# An antibody Fv against an Hsp20/alpha crystallin family protein

The starting design is an antibody Fv that lies across the strands and adjoining loops of an Hsp20/alpha crystallin family protein.

Target: MTSKTHLTESDPLVRRYDYGDAVIVAADLGVDDDRVAVDVVQDTAIVTRDDSPTDQYELPVPDGDSTRAFINNGVVTVEVSR

Starting design: VH: QVQLQESGAEVMKPGASVKISCKATGYDFTRSVIEWMKQRPGGGLEYIGEIKPKSGETYYNEKFKGKATFTADTSSNTAYMQLSSLTSEDSAVYYCARDFNADIYWGQGTTLTVSS VL: DIELTQSPATLSVTPGDSVSLSCRASQSIRFYLHWYQQKSHEPPRLLIKYASKLMSGIPSRFSGSGSGTDFTLSINSVETEDFGMYFCGQAYYYPITFGGGTKLEIK

Binder residues carry the prefix VH or VL and are numbered sequentially along each chain, without an antibody numbering scheme. Unprefixed residues belong to the target.

VH covers the loop from D50 to T54 and reaches R35, A37 and T48. VL sits on the strand residues V41, I46 and E58, with CDR-L3 extending to the target's N-terminus. Both chains touch D39 and Q56.

Every structure here, and every verdict on whether binding improves, weakens or holds, comes from computation rather than measurement. Each round mutates the parent sequence, meaning the best design so far.

## The strands and the acidic loop

Problem 1. VL Y32, in CDR-L1, packs against K4 and E58 and hydrogen-bonds to E58. What happens when VL Y32G removes the side chain?

Solution. The variant ranks lower, and no reliable bound structure emerges. Glycine can supply neither the ring's packing nor the hydroxyl's bond, which probably explains the drop.

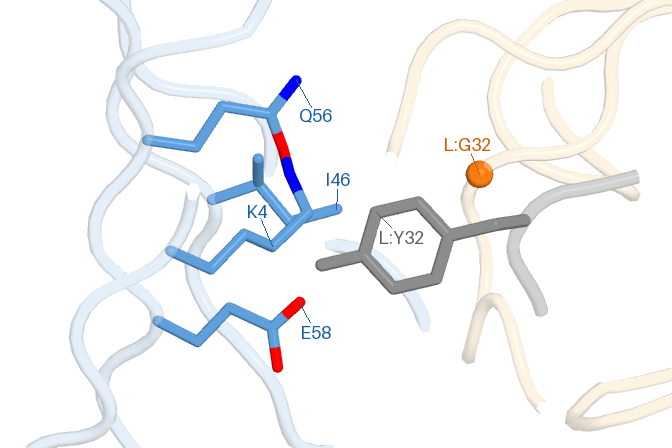
VL Y32G near K4, I46, Q56 and E58, with the old side chain gray, the new residue orange and target residues blue. Dashes in these pictures mark polar contacts in a single prediction; the description keeps to bonds found in a majority of the models.

Problem 2. The framework residue VL K49 forms a salt bridge with D39. How does VL K49R compare?

Solution. The ranking is about level, so the parent sequence stays. Arginine keeps the bridge, while VL Y92 loses its packing on K4. Either positive side chain seems to serve D39.

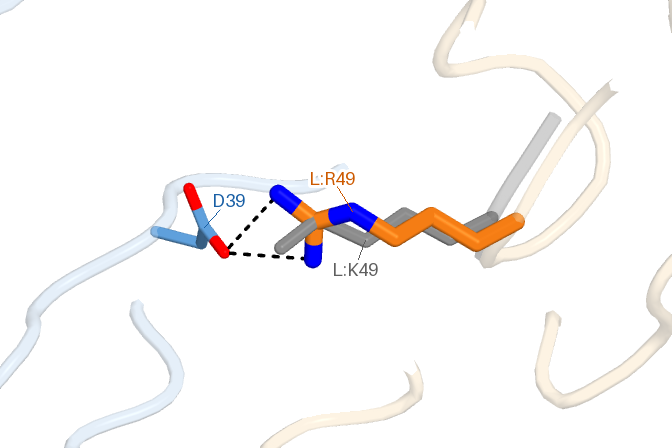
VL K49R beside target D39.

Problem 3. VH S32, in CDR-H1, only grazes P53. Does VH S32G matter?

Solution. It makes little difference and is not kept. Glycine brushes D50 and D51, and VH N101 loses its hydrogen bond to Q56. The serine apparently contributes little.

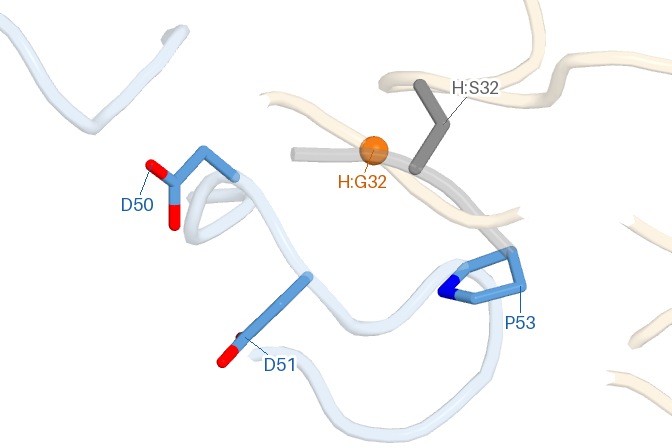
VH S32G with target D50, D51 and P53.

Problem 4. VL Y32L puts a branched hydrophobic side chain where tyrosine meets K4 and E58. How does it fare?

Solution. It ranks far worse, and its placement on the target is uncertain. Leucine has no flat ring and no hydrogen-bond donor in its side chain, so hydrophobicity alone appears insufficient.

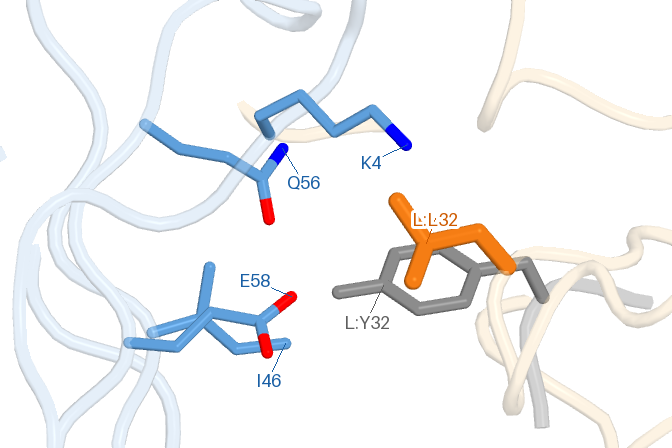
VL Y32L with target K4, I46, Q56 and E58.

Problem 5. VH F100, in CDR-H3, packs against A37, T48, D50 and P53. What does the acidic substitution VH F100E do?

Solution. Predicted affinity is essentially unchanged, and phenylalanine stays. Glutamate makes no consistent target contact. Elsewhere, VL R30 gains a hydrogen bond to T44 and VH N101 loses its bond to Q56. The ring's packing may be worth less than its extent suggests.

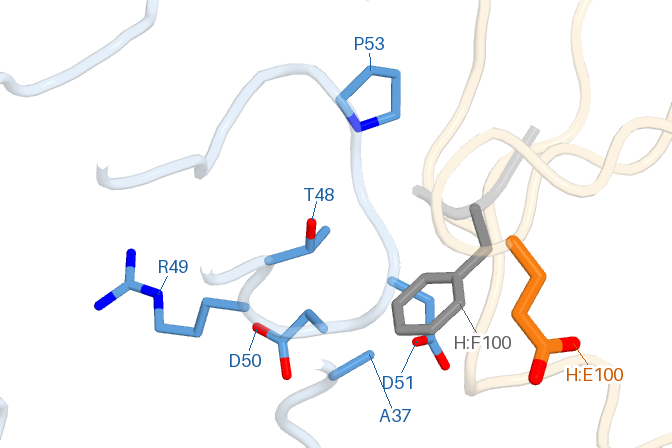
VH F100E with target A37, T48, D50 and P53.

Problem 6. VL Y32P replaces the tyrosine against K4 and E58 with proline. What follows?

Solution. Predicted affinity falls sharply, and the complex cannot be modelled with confidence. Proline lacks tyrosine's reach and hydroxyl, and it may also distort CDR-L1.

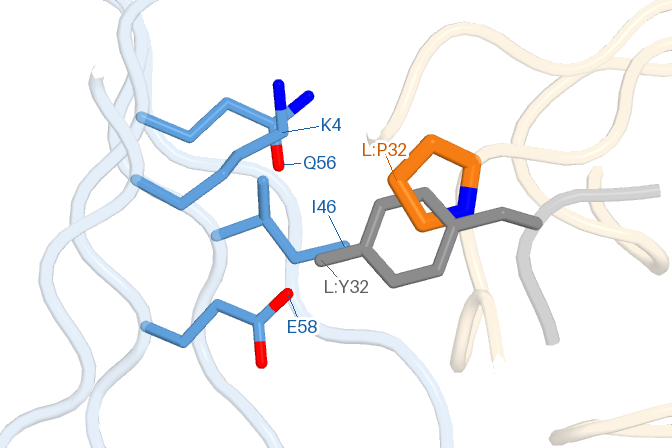
VL Y32P with target K4, I46, Q56 and E58.

## The N-terminus and the K4/E58 patch

Problem 7. VL Y94, in CDR-L3, makes a backbone-to-backbone hydrogen bond with M1. What is the effect of VL Y94H?

Solution. The two rank about equally, so the parent sequence is retained. Histidine bonds to the M1 backbone and packs against M1 and T2, but exchanging one aromatic ring for another brings no evident benefit.

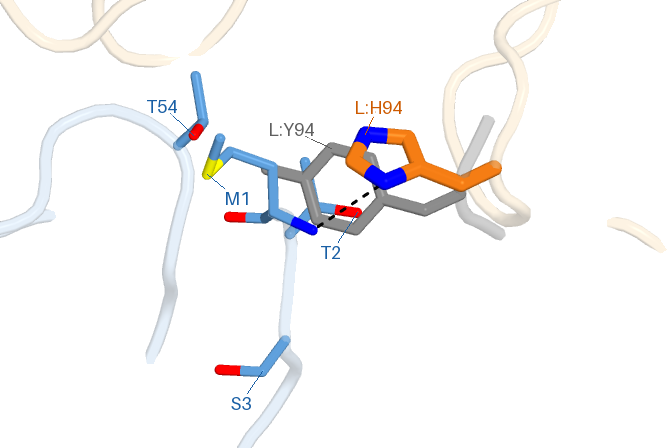
VL Y94H with target M1, T2, S3 and T54.

Problem 8. Tyrosine at VL position 32 both packs on K4 and E58 and bonds to E58. How does the small polar amide of VL Y32N perform?

Solution. This variant ranks much lower, with no dependable binding geometry. Asparagine can donate hydrogen bonds, but is probably too short and too small to do the tyrosine's job.

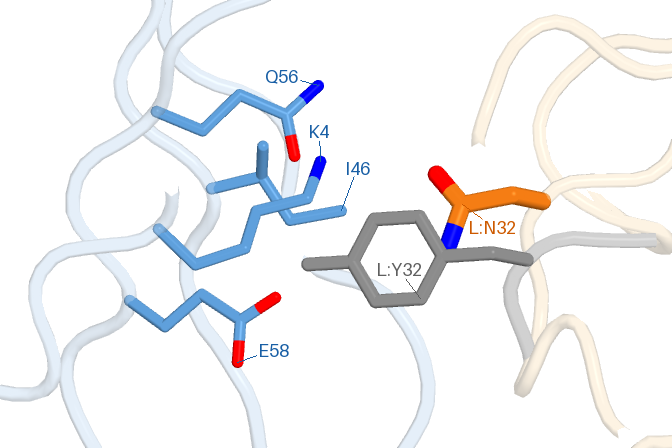
VL Y32N with target K4, I46, Q56 and E58.

Problem 9. VL Y94D puts a short acidic residue where tyrosine's backbone bonds to M1. Which way does the ranking go?

Solution. It ranks higher and becomes the parent sequence. Aspartate bonds to the backbone of M1 and T2 and packs on M1. VH E50 gains a bond to the M1 backbone, and VH Y59 packs on M1 as VL Y93 lets go. Removing the ring may give the terminus room to settle between VH and VL.

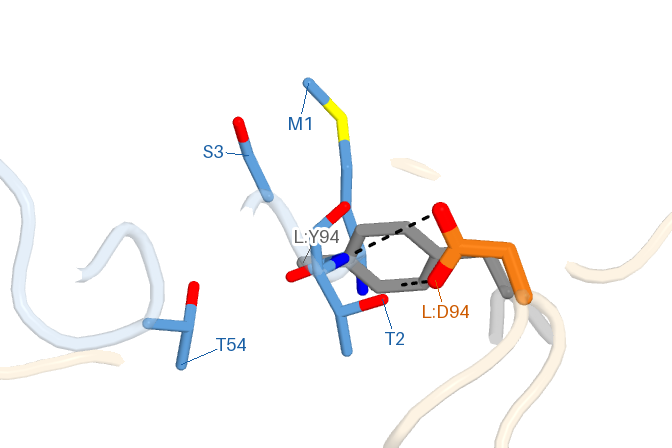
VL Y94D with target M1, T2, S3 and T54.

Problem 10. In the new parent sequence, VL Y32 packs on K4 and bonds to E58. What happens when VL Y32F deletes only its hydroxyl?

Solution. The mutation is predicted to diminish binding. Phenylalanine packs against K4 and E58, but the hydrogen bond is gone. This suggests that the ring holds the arrangement together while the hydroxyl adds something of its own.

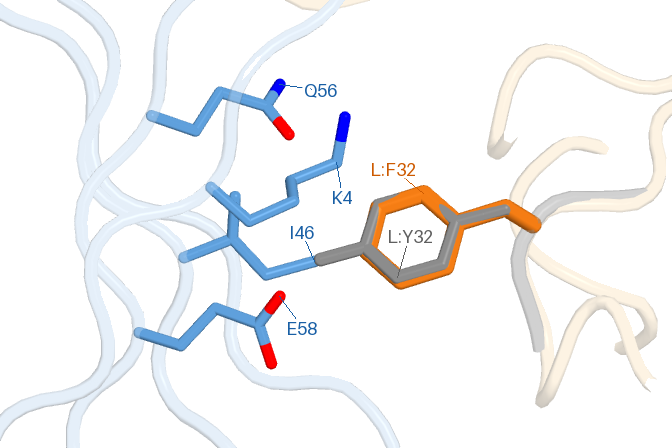
VL Y32F with target K4, I46, Q56 and E58.

Problem 11. VL D94 packs on M1 and bonds to the M1 and T2 backbone. How does the nonpolar VL D94L compare?

Solution. It ranks about the same, and aspartate stays. Leucine makes a backbone-to-backbone bond with M1, and VL Y93 regains M1 while VH E50 and VH Y59 lose it. Aspartate's charge and extra contacts therefore seem dispensable. What both residues share is the absence of a ring.

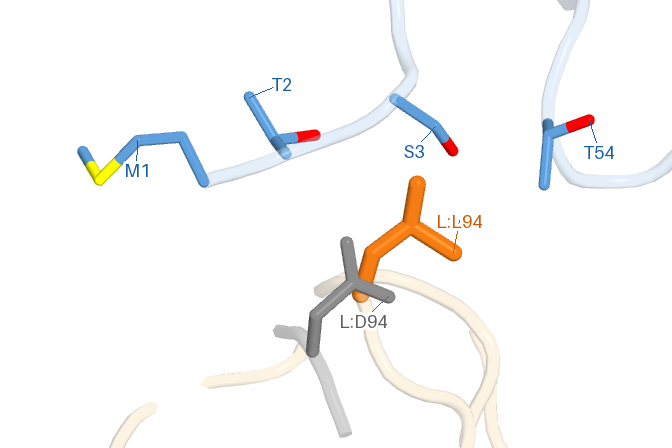
VL D94L with target M1, T2, S3 and T54.

## From CDR-H3 across to the VL loops

Problem 12. VH N101, in CDR-H3, packs on A37 and T48 and hydrogen-bonds to D39, T48 and Q56. What comes of VH N101Y?

Solution. Predicted affinity rises, and the mutation is carried forward. Tyrosine gives up those bonds, instead bonding to the backbone of R35 and V36 and packing against R35, V36, A37, T48, R49 and D50. VH R31 gains a bond to the D34 backbone, while VH F100 leaves A37 and VL D94 loses its bond to the M1 backbone. The ring probably fills this surface better than the small amide.

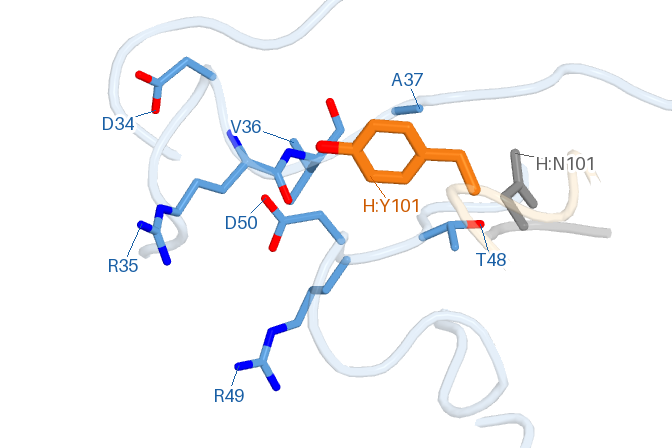
VH N101Y with target R35, V36, A37, T48, R49 and D50.

Problem 13. VL F31, in CDR-L1, packs against V41, Q42, T44 and I46. What does the smaller VL F31V do?

Solution. It ranks better and joins the parent sequence. Valine packs only on V41, so the contacts do not explain the gain. Possibly the phenyl ring crowds this part of the strands.

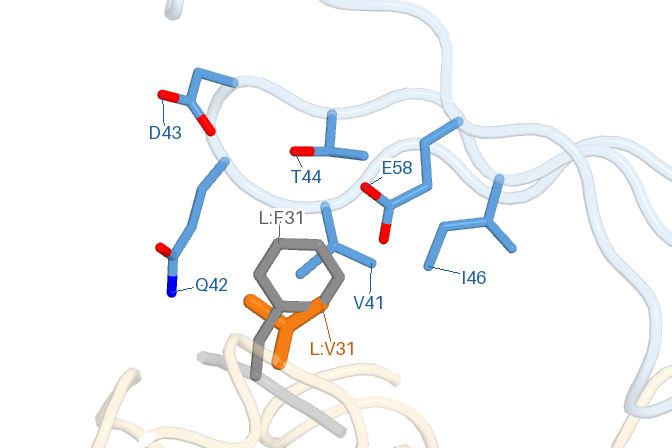
VL F31V with target V41, Q42, T44 and I46.

Problem 14. VL Y93, in CDR-L3, now makes only glancing contact with T2. What about VL Y93S?

Solution. Predicted binding holds steady, and the parent sequence stands. Serine likewise just skims T2, suggesting that the ring does little here. VH K52 loses its packing on S52 and VL R30 its bond to T44, at no apparent cost.

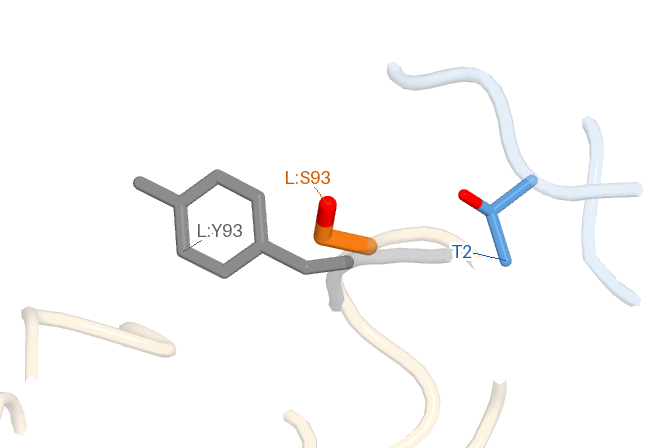
VL Y93S beside target T2.

Problem 15. VL Y32 now packs on K4, I46 and E58 and still bonds to E58. How does VL Y32E fare between the basic and acidic residues?

Solution. It ranks far lower and yields no trustworthy model of the complex. Any attraction to K4 is probably outweighed by the missing ring and by repulsion from E58.

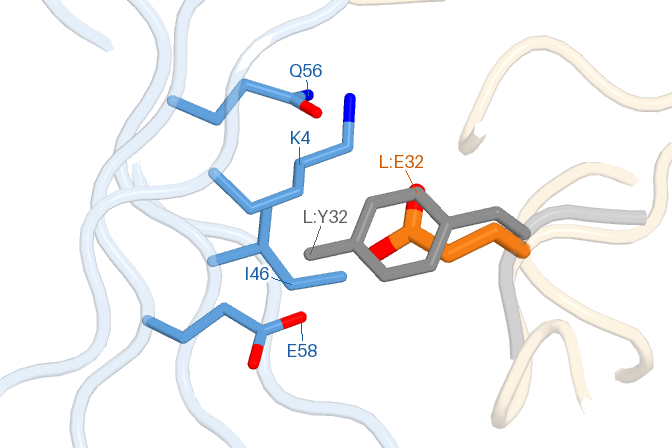
VL Y32E laid onto the parent sequence's pose, with target K4, I46, Q56 and E58.

## Around CDR-L3, CDR-L2 and CDR-H1

Problem 16. VL Y92, in CDR-L3, packs on K4 and bonds through its backbone to T2. What is the result of VL Y92R?

Solution. Predicted affinity falls. Arginine keeps the backbone bond and forms a salt bridge with E58, but the K4 packing goes, as does the bond from the VL D94 backbone to T2. The bridge may add little, since VL R30 already pairs with E58 and K4 is itself positive.

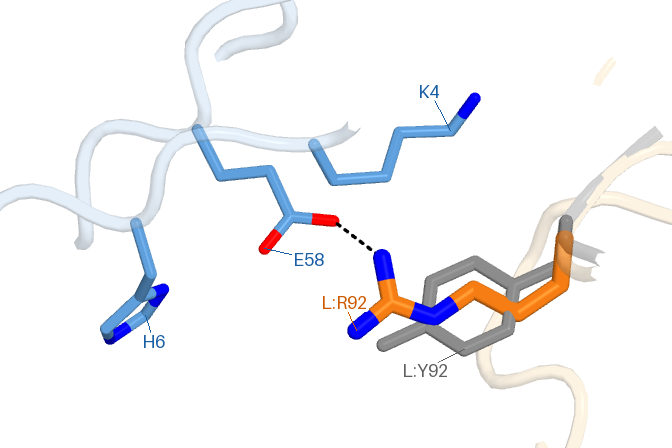
VL Y92R with target K4, H6 and E58.

Problem 17. VL S52, in CDR-L2, lightly touches V41. Does VL S52N change anything?

Solution. The variant ranks worse. Asparagine makes only marginal contact with V41 and Q42, leaving the drop without a clear structural explanation.

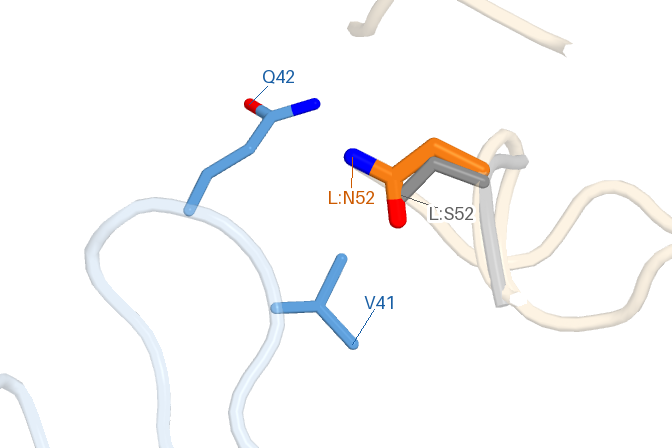
VL S52N with target V41 and Q42.

Problem 18. VH V33, in CDR-H1, packs against P53. What happens with VH V33A?

Solution. This is predicted to diminish binding, so valine stays. Alanine still packs on P53, but VH E50 loses its bond to the M1 backbone. Valine's bulk may both cover the proline better and support neighbouring residues.

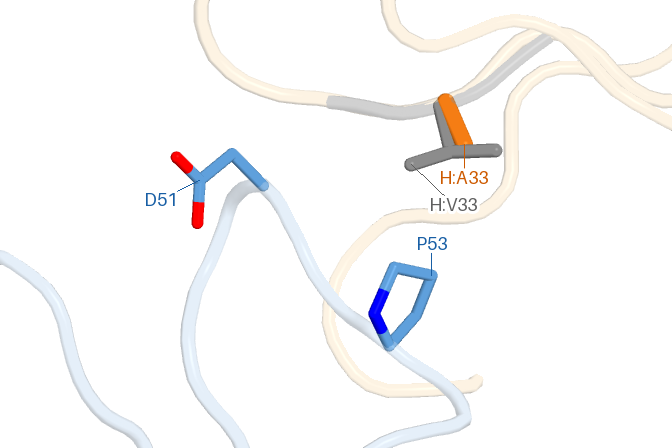
VH V33A with target D51 and P53.

## The whole interface

The best design comes from round 13 and combines VH N101Y with VL F31V/Y94D. It ranks far higher than the start, and its interface is predicted with confidence.

Final design: VH: QVQLQESGAEVMKPGASVKISCKATGYDFTRSVIEWMKQRPGGGLEYIGEIKPKSGETYYNEKFKGKATFTADTSSNTAYMQLSSLTSEDSAVYYCARDFYADIYWGQGTTLTVSS VL: DIELTQSPATLSVTPGDSVSLSCRASQSIRVYLHWYQQKSHEPPRLLIKYASKLMSGIPSRFSGSGSGTDFTLSINSVETEDFGMYFCGQAYYDPITFGGGTKLEIK

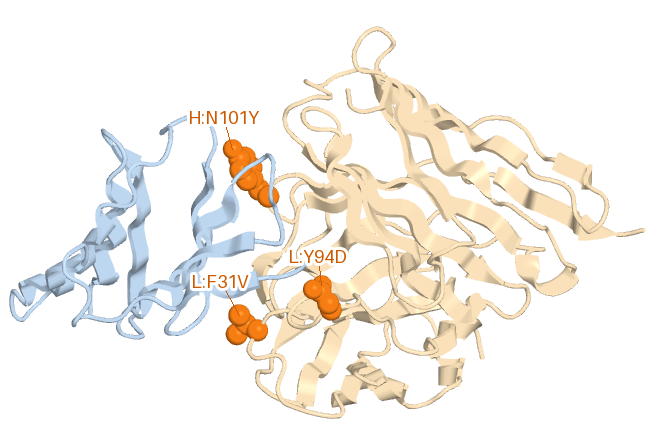
The final complex, with the target pale blue, the binder pale orange and side chains that differ from the start as orange spheres.

The predictions favor two tyrosine anchors. VL Y32 packs on K4, I46 and E58 and bonds to E58, and every replacement tried ranks lower, even phenylalanine. VH Y101 covers R35 to A37 and T48 to D50, with hydrogen bonds to the target's backbone.

Around these, the models prefer valine to phenylalanine at VL 31 against V41, and a non-aromatic residue such as aspartate or leucine at VL 94 by the N-terminus. Lysine or arginine at VL 49 suits D39. VH S32, VH F100 and VL Y93 each tolerate the substitution tried.

The predictions argue against shrinking VH V33 beside P53, enlarging VL S52 to asparagine, or trading VL Y92's ring for arginine, and most strongly against a non-aromatic residue at VL 32.